Engineer: The target is the regulatory protein RecX from Thermithiobacillus, or possibly one domain of it. The site is mostly helical, with hydrophobic side chains lying among charged ones.

The target sequence is: MDEMDSPMDSSGGGGQSPPMTPAEARQRALGWLARREHSEQELRRKLARLDCPAPVIDAVAAELVAEGLLSDERFAEMLSRTRFGRGFGPARVRAELRQKGVDEDTIAAYAKLGQAQMLRQAREALKKRFGSLPARDLKGRAQRARFLAYKGFPADVIFRVLDADDGEGCD

The starting binder, a nanobody, is: QVQLQESGGGLVQPGGSLRLSCAASGSIFNVFAIGWYRQAPGKQREPVAISYSDGRTMYAEPVKGRFTISRDNAQNKVYLQMNSLKPEDTAVYYCWLNRFLSEPDSWGQGTQVTVSS

Predicted structure:
Amino acid sequence: MDEMDSPMDSSGGGGQSPPMTPAEARQRALGWLARREHSEQELRRKLARLDCPAPVIDAVAAELVAEGLLSDERFAEMLSRTRFGRGFGPARVRAELRQKGVDEDTIAAYAKLGQAQMLRQAREALKKRFGSLPARDLKGRAQRARFLAYKGFPADVIFRVLDADDGEGCD
Amino acid sequence: QVQLQESGGGLVQPGGSLRLSCAASGSIFNVFAIGWYRQAPGKQREPVAISYSDGRTMYAEPVKGRFTISRDNAQNKVYLQMNSLKPEDTAVYYCWLNRFLSEPDSWGQGTQVTVSS
Repeated sequence: MDEMDSPMDSSGGGGQSPPMTPAEARQRALGWLARREHSEQELRRKLARLDCPAPVIDAVAAELVAEGLLSDERFAEMLSRTRFGRGFGPARVRAELRQKGVDEDTIAAYAKLGQAQMLRQAREALKKRFGSLPARDLKGRAQRARFLAYKGFPADVIFRVLDADDGEGCD
Repeated sequence: QVQLQESGGGLVQPGGSLRLSCAASGSIFNVFAIGWYRQAPGKQREPVAISYSDGRTMYAEPVKGRFTISRDNAQNKVYLQMNSLKPEDTAVYYCWLNRFLSEPDSWGQGTQVTVSS
């Protein structure tokens, strides 16, 4: 998900480079958005890395939001779907959305996973990383718990999955 | 970052008891896991007892029934009561915690426990 669509240009010639115009900034932003959704903050940061003046960034971002081409909600939906599909849990997705500047109400709406789906994805992630072997001892159980915590699953889900590997009805 | 400091180690005869204490410089209420690891000479560090955020405690098989982990969230301390000590319990004991999504883990400096006649 996290990618640079193009390298930063460096101005090696003499003299001043003219500031990025609104048309140039918009063209760059449309190129990035054509590849995937962005959060508003991510788009602003990318333009700032190209030395785009702040008033131009503000204007271009506002235009793209008004046109429906830039949307934190679609970004949150896309990131959540992509991360859940790769076996990450909701705590990881929430942390990533916060890092990208998405507000808490939008995070709450999209970075969620039902209990049954969390159990299935945690179980699949565990099997992919450790195979079908159950935890043999505290060391193995701690490794598995830490891995699922790293993936972003809550403790109740983690231990429901690990207890089921040792035997049904634990808890 | 949370700093961890162990105390309570020492020399004890087989069958004896020791109580290890670990003081944390910050809150331990919301950590994912906190507990004790040990490292005997020439061996890898291994977990001994872990207290998880959902309230469960877990023990390595060689210490079950002999060791008890407890915590005092108000004082940010975790304890290991070690009873019926055996020579194979001789090790450096480390306090350890893992924050949810946090990296790296936090480790104390360790306290020596020696069980010898």

What are the outcomes based on?

Analyst: The complexes are computed models, and every binding outcome is predicted from them rather than measured. Positions run sequentially along each chain, not by an antibody numbering scheme.

Engineer: The first step changes the binder from Y to F at position 52 and E to L at position 103. What happens?

Analyst: Predicted affinity is lower, so the starting design remains the current lead. In CDR2, either ring at position 52 rests against target F159. In CDR3, E103 grazes target R146, whereas leucine finds no steady partner. Losing an acid near that arginine may cost something, but the two substitutions cannot be separated here.

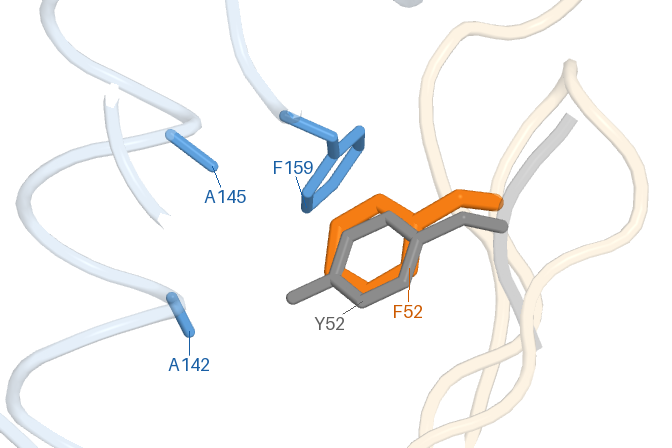
Y to F at position 52 beside target A142, A145 and F159, with the old side chain gray, the new one orange and target residues blue. Dashes in these pictures mark polar contacts in a single prediction; only those that persist from model to model count as bonds in the text.

Engineer: What about D to G at position 54?

Analyst: That is a better predicted binder and becomes the current lead. The CDR2 aspartate lies against target A155 and F159, while glycine makes no lasting contact. Binder F100 also loses target A91 and A149, and binder L101 loses A91. Lost contacts don't explain a gain, though removing a charge from a hydrophobic patch may help.

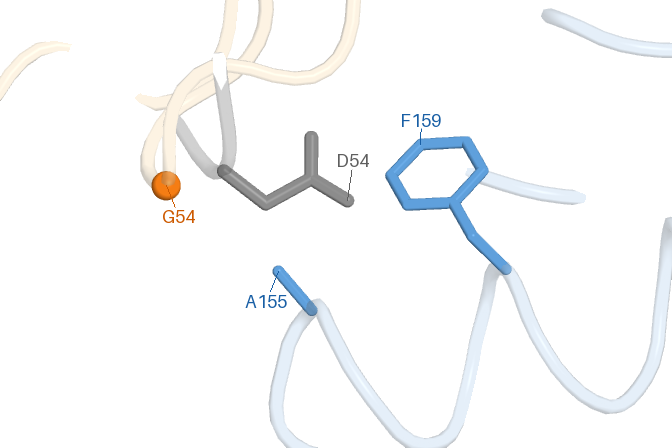
D to G at position 54, with target A155 and F159.

Engineer: And F to P at position 100 with E to L at position 103?

Analyst: Predicted affinity is higher, and both carry forward. In CDR3, F100 has no steady partner by now, and proline brushes target A149. Position 103 trades its light touch on target R146 for packing against Y150, and binder F32 gains target A155. The same leucine finds no partner in the first step, so proline or the earlier glycine may help position it.

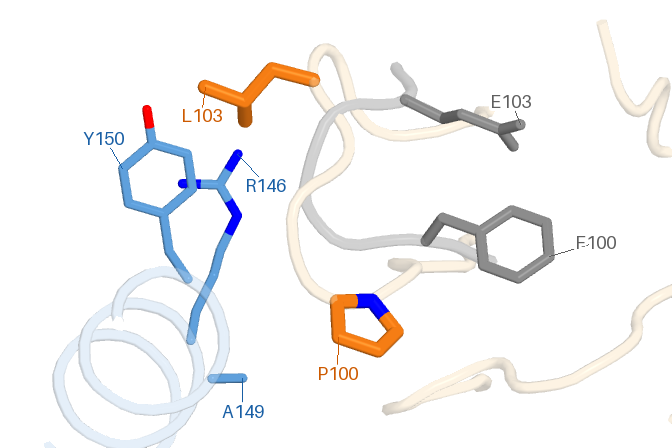
F to P at position 100 and E to L at position 103, with target R146, A149 and Y150.

Engineer: How do Y to D at position 52 and D to A at position 105 fare?

Analyst: The variant is a far poorer predicted binder and is dropped. In the current lead, Y52 covers target A145 and F159, and D105 in CDR3 forms a salt bridge with target R146. The variant cannot be placed reliably, so its contacts are unknown. Putting a charge beside F159 and removing the bridge are both plausible costs.

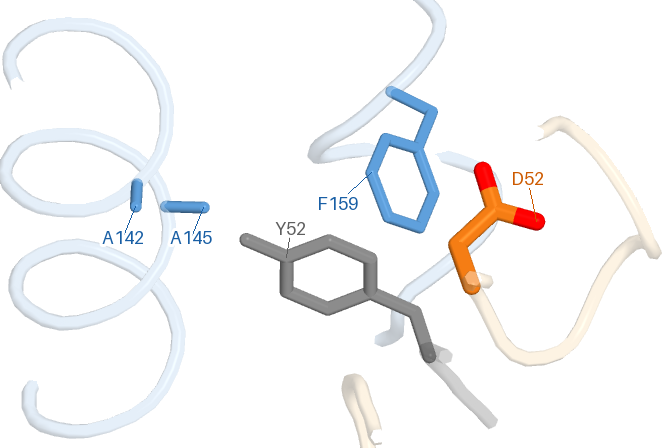
Y to D at position 52, with target A142, A145 and F159.

Engineer: What of F to W at position 32, Y to V at position 52 and S to Q at position 53?

Analyst: Predicted affinity is much lower, so none is kept. In CDR1, tryptophan retains target A145, A149 and I158 but loses A155. Valine retains target F159 but loses A145, and position 53 skims target A155 either way. A bulkier ring and a smaller neighbor may fit this patch less well.

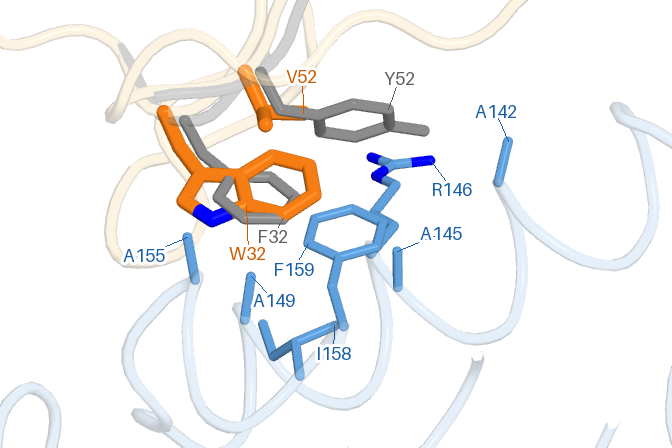
F to W at position 32 and Y to V at position 52, with target A145, A149, A155, I158 and F159.

Engineer: And S to V at position 53 alone?

Analyst: Predicted affinity is about the same, and the current lead keeps serine. Both side chains only graze target A155, which suggests this position contributes little. Binder F32 loses its A155 contact without evident cost.

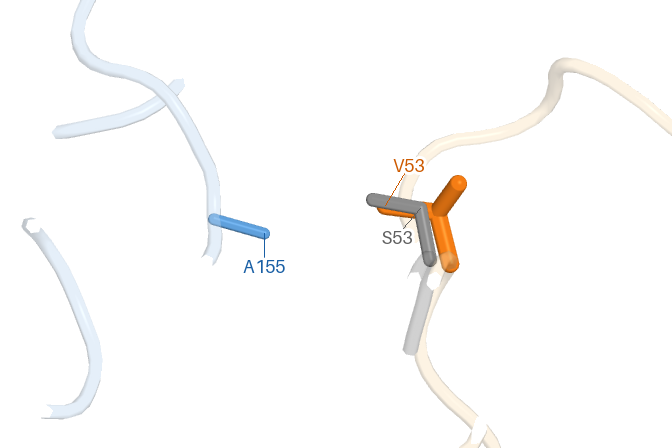
S to V at position 53, with target A155.

Engineer: What does R to K at position 56 do?

Analyst: It leaves predicted affinity essentially unchanged, so arginine stays. Either CDR2 residue lies against target F159 and forms a salt bridge with D163, while sitting near the like charge of target R141. Binder F32 also gains F159. Lysine seems to do the same job, offering a long chain with a positive tip.

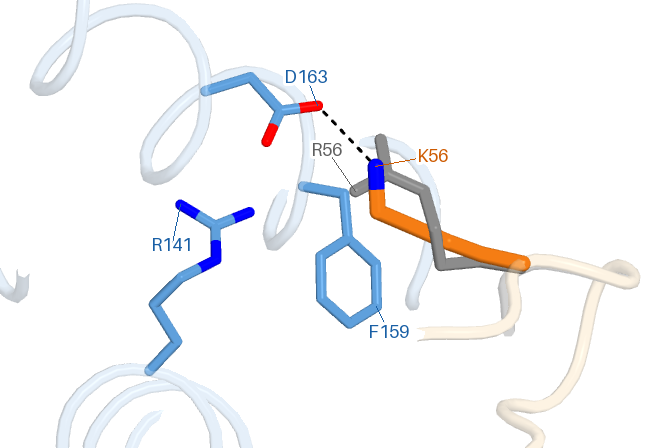
R to K at position 56, with target R141, F159 and D163.

Engineer: Next come R to L at position 56, N to V at position 98 and L to H at position 101. What is the result?

Analyst: A much poorer predicted binder, which is set aside. Leucine at 56 keeps target F159 but gives up the D163 bridge. In CDR3, histidine contacts target A91 in place of leucine's R92 and Y150. Valine sits more fully against target R146 than asparagine does, and binder D105 adds packing there. Target F159 gains binder F32 and loses binder M58. The lost bridge and the polar residue at 101 may outweigh the gains.

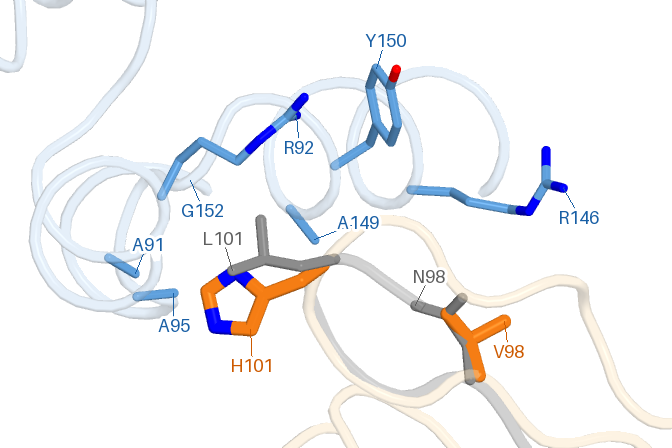
N to V at position 98 and L to H at position 101, with target A91, R92, R146 and Y150.

Engineer: How about F to Y at position 32 with N to R at position 98?

Analyst: Predicted affinity is far lower, and the current lead stands. Binder F32 sits among target A145, A149, A155 and I158, and binder N98 lightly touches target R146. The variant has no trustworthy bound arrangement, but a hydroxyl in that nonpolar patch or repulsion between arginines could be responsible.

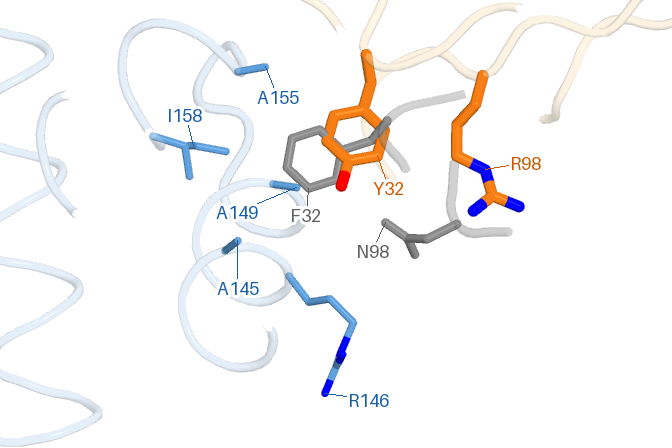
F to Y at position 32 and N to R at position 98, with target A145, R146, A149, A155 and I158.

Engineer: And Y to F at position 52, M to E at position 58 and P to D at position 104?

Analyst: Together they make a better predicted binder, which becomes the current lead. In CDR2, methionine's packing against target L138, R141 and F159 gives way to a glutamate salt bridge with R141, despite the like charge of target D163 nearby. Phenylalanine keeps target F159 but not A145, and CDR3 position 104 has no steady contact before or after. Binder L101 loses target Y150 and gains a backbone-to-backbone hydrogen bond with A149. The new bridge and bond are plausible causes, though no substitution is isolated.

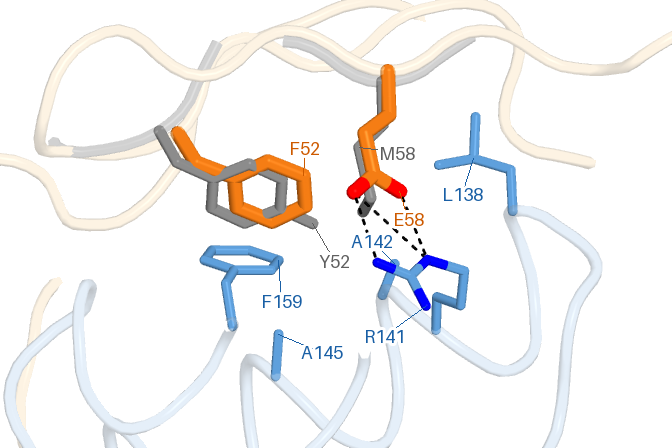
Y to F at position 52 and M to E at position 58, with target L138, R141, A145 and F159.

Engineer: What happens with L to E at position 101?

Analyst: Predicted affinity is lower, so leucine stays. Its packing against target A91 and R92 and its backbone bond to A149 disappear, leaving glutamate just brushing target Y150. Binder P100 settles against A149, while binder F32 loses target A155. Despite the nearby arginine, this spot appears to favor a nonpolar side chain over an acid.

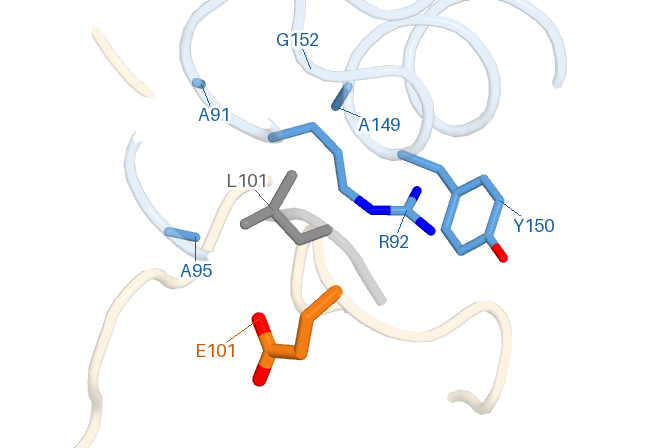
L to E at position 101, with target A91, R92, A149 and Y150.

Engineer: And P to R at position 100 with D to K at position 105?

Analyst: This is a far poorer predicted binder, and neither is kept. Proline grazes target A149 and aspartate pairs with target R146, whereas the variant's placement is too uncertain to assign contacts. Two new positive charges near R146 probably turn attraction into repulsion.

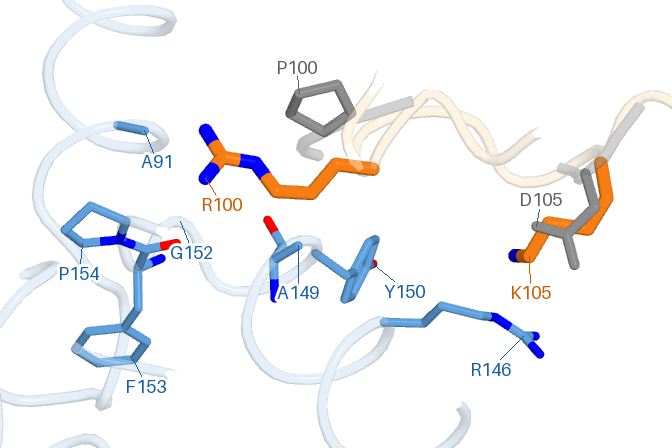
P to R at position 100 and D to K at position 105, laid onto the earlier design's pose, with target A91, R146, A149 and Y150.

Engineer: What about N to S at position 98?

Analyst: Predicted affinity hardly moves, and asparagine stays. Both residues lie against target R146, and serine adds a hydrogen bond to it. That bond may merely replace one with water.

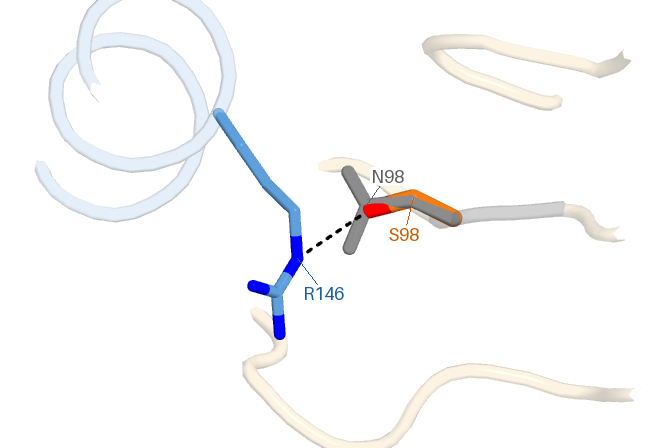
N to S at position 98, with target R146.

Engineer: And D to Q at position 105?

Analyst: It is a comparable predicted binder, so the current lead is unchanged. The salt bridge to target R146 becomes simple packing, and binder F32 loses target A155. The bridge therefore looks dispensable here, and its loss alone may not explain the earlier steps involving alanine or lysine at this position.

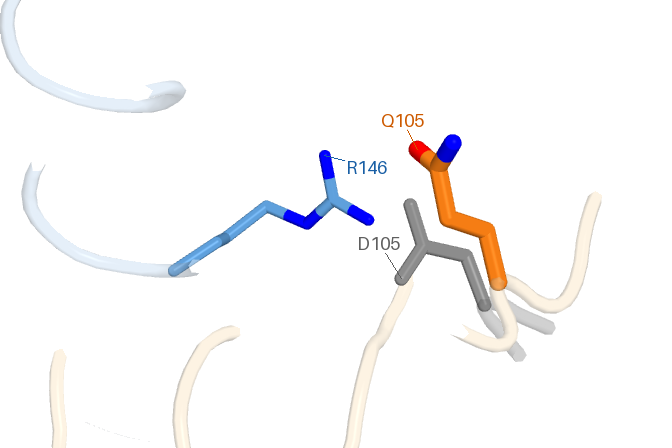
D to Q at position 105, with target R146.

Engineer: How do E to L at position 58 and L to Q at position 101 turn out?

Analyst: Predicted affinity is much lower, and both are discarded. Position 58 exchanges its bridge to target R141 for contact with L138. Glutamine still meets target A91 and R92, but the backbone bond to A149 is gone. Binder F52 gains target A145, apparently too little to offset those losses.

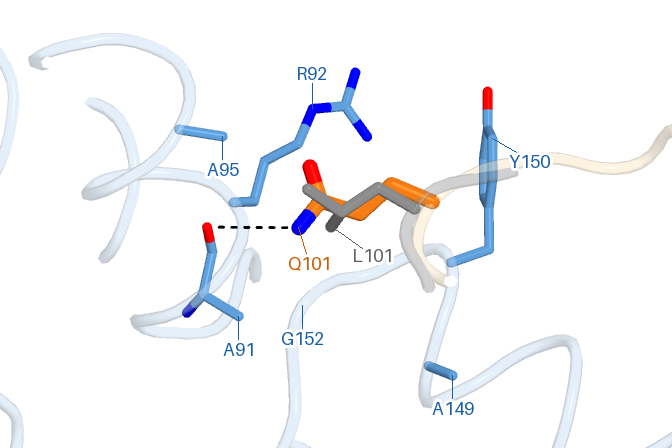
L to Q at position 101, with target A91, R92, A149 and Y150.

Engineer: What does W to Y at position 96 give?

Analyst: Much the same predicted affinity, so tryptophan stays. At the base of CDR3, it rests against target R146, which tyrosine only skims. The larger ring's extra contact seems to add little.

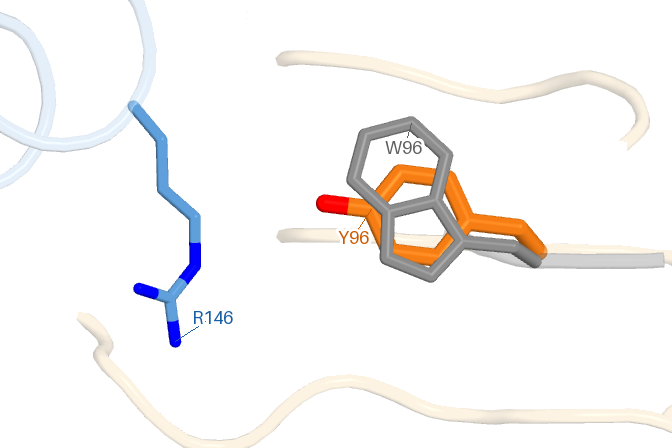
W to Y at position 96, with target R146.

Engineer: And I to N at position 50 with L to Y at position 101?

Analyst: That is a far poorer predicted binder and is not adopted. In CDR2, isoleucine sits against target L138, while asparagine only brushes L138 and A142. Tyrosine keeps target A91 and R92 and hydrogen-bonds to the A91 backbone, but the A149 bond is lost. Binder F32 also loses target A155. Weaker hydrophobic packing or a shifted CDR3 could account for it.

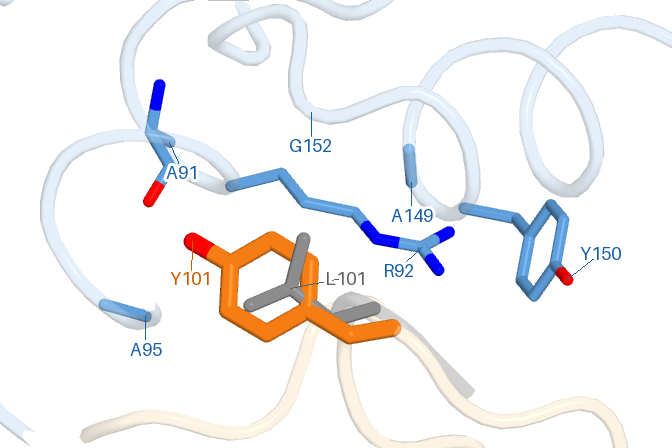
L to Y at position 101, with target A91, R92, A149 and Y150.

Engineer: Which design is best overall?

Analyst: The current lead, carrying F52, G54, E58, P100, L103 and D104. Its predicted affinity is far higher than the starting design's, and its interface is modeled with confidence.

Its sequence is: QVQLQESGGGLVQPGGSLRLSCAASGSIFNVFAIGWYRQAPGKQREPVAISFSGGRTEYAEPVKGRFTISRDNAQNKVYLQMNSLKPEDTAVYYCWLNRPLSLDDSWGQGTQVTVSS

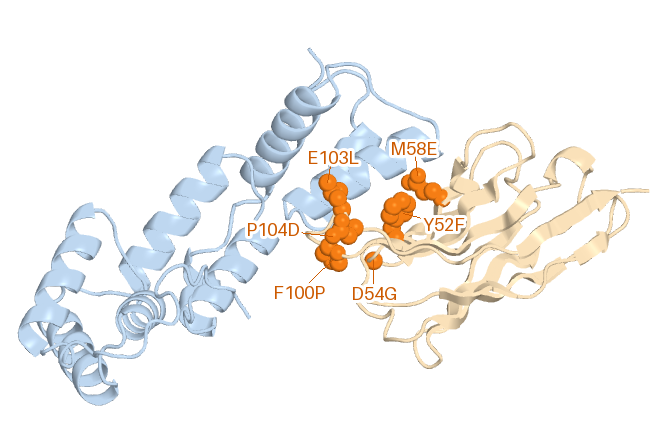
The whole final complex, with the target pale blue, the binder pale orange and side chains that differ from the start as orange spheres.

Engineer: So what does this target want from a binder?

Analyst: The predictions favor hydrophobic contacts flanked by matched charges. Binder F32 covers target A145, A149, A155 and I158, an aromatic ring at 52 meets target F159, and binder I50 and framework P47 meet target L138. In CDR3, leucine suits position 101, against target A91 and R92 with its backbone bonded to A149, and position 103, against target Y150. A positive residue at 56 pairs with target D163, an acid at 58 pairs with target R141, and glycine is preferred to aspartate at 54. Around target R146, binder positions 96, 98 and 105 tolerate modest changes.

The predictions argue against glutamate at 101. Less certainly, because these come in combinations, they also disfavor other polar replacements there, positive charges near target R146, larger or more polar rings at 32, small or charged residues at 52, a polar residue at 50, and losing the salt bridges at 56 and 58.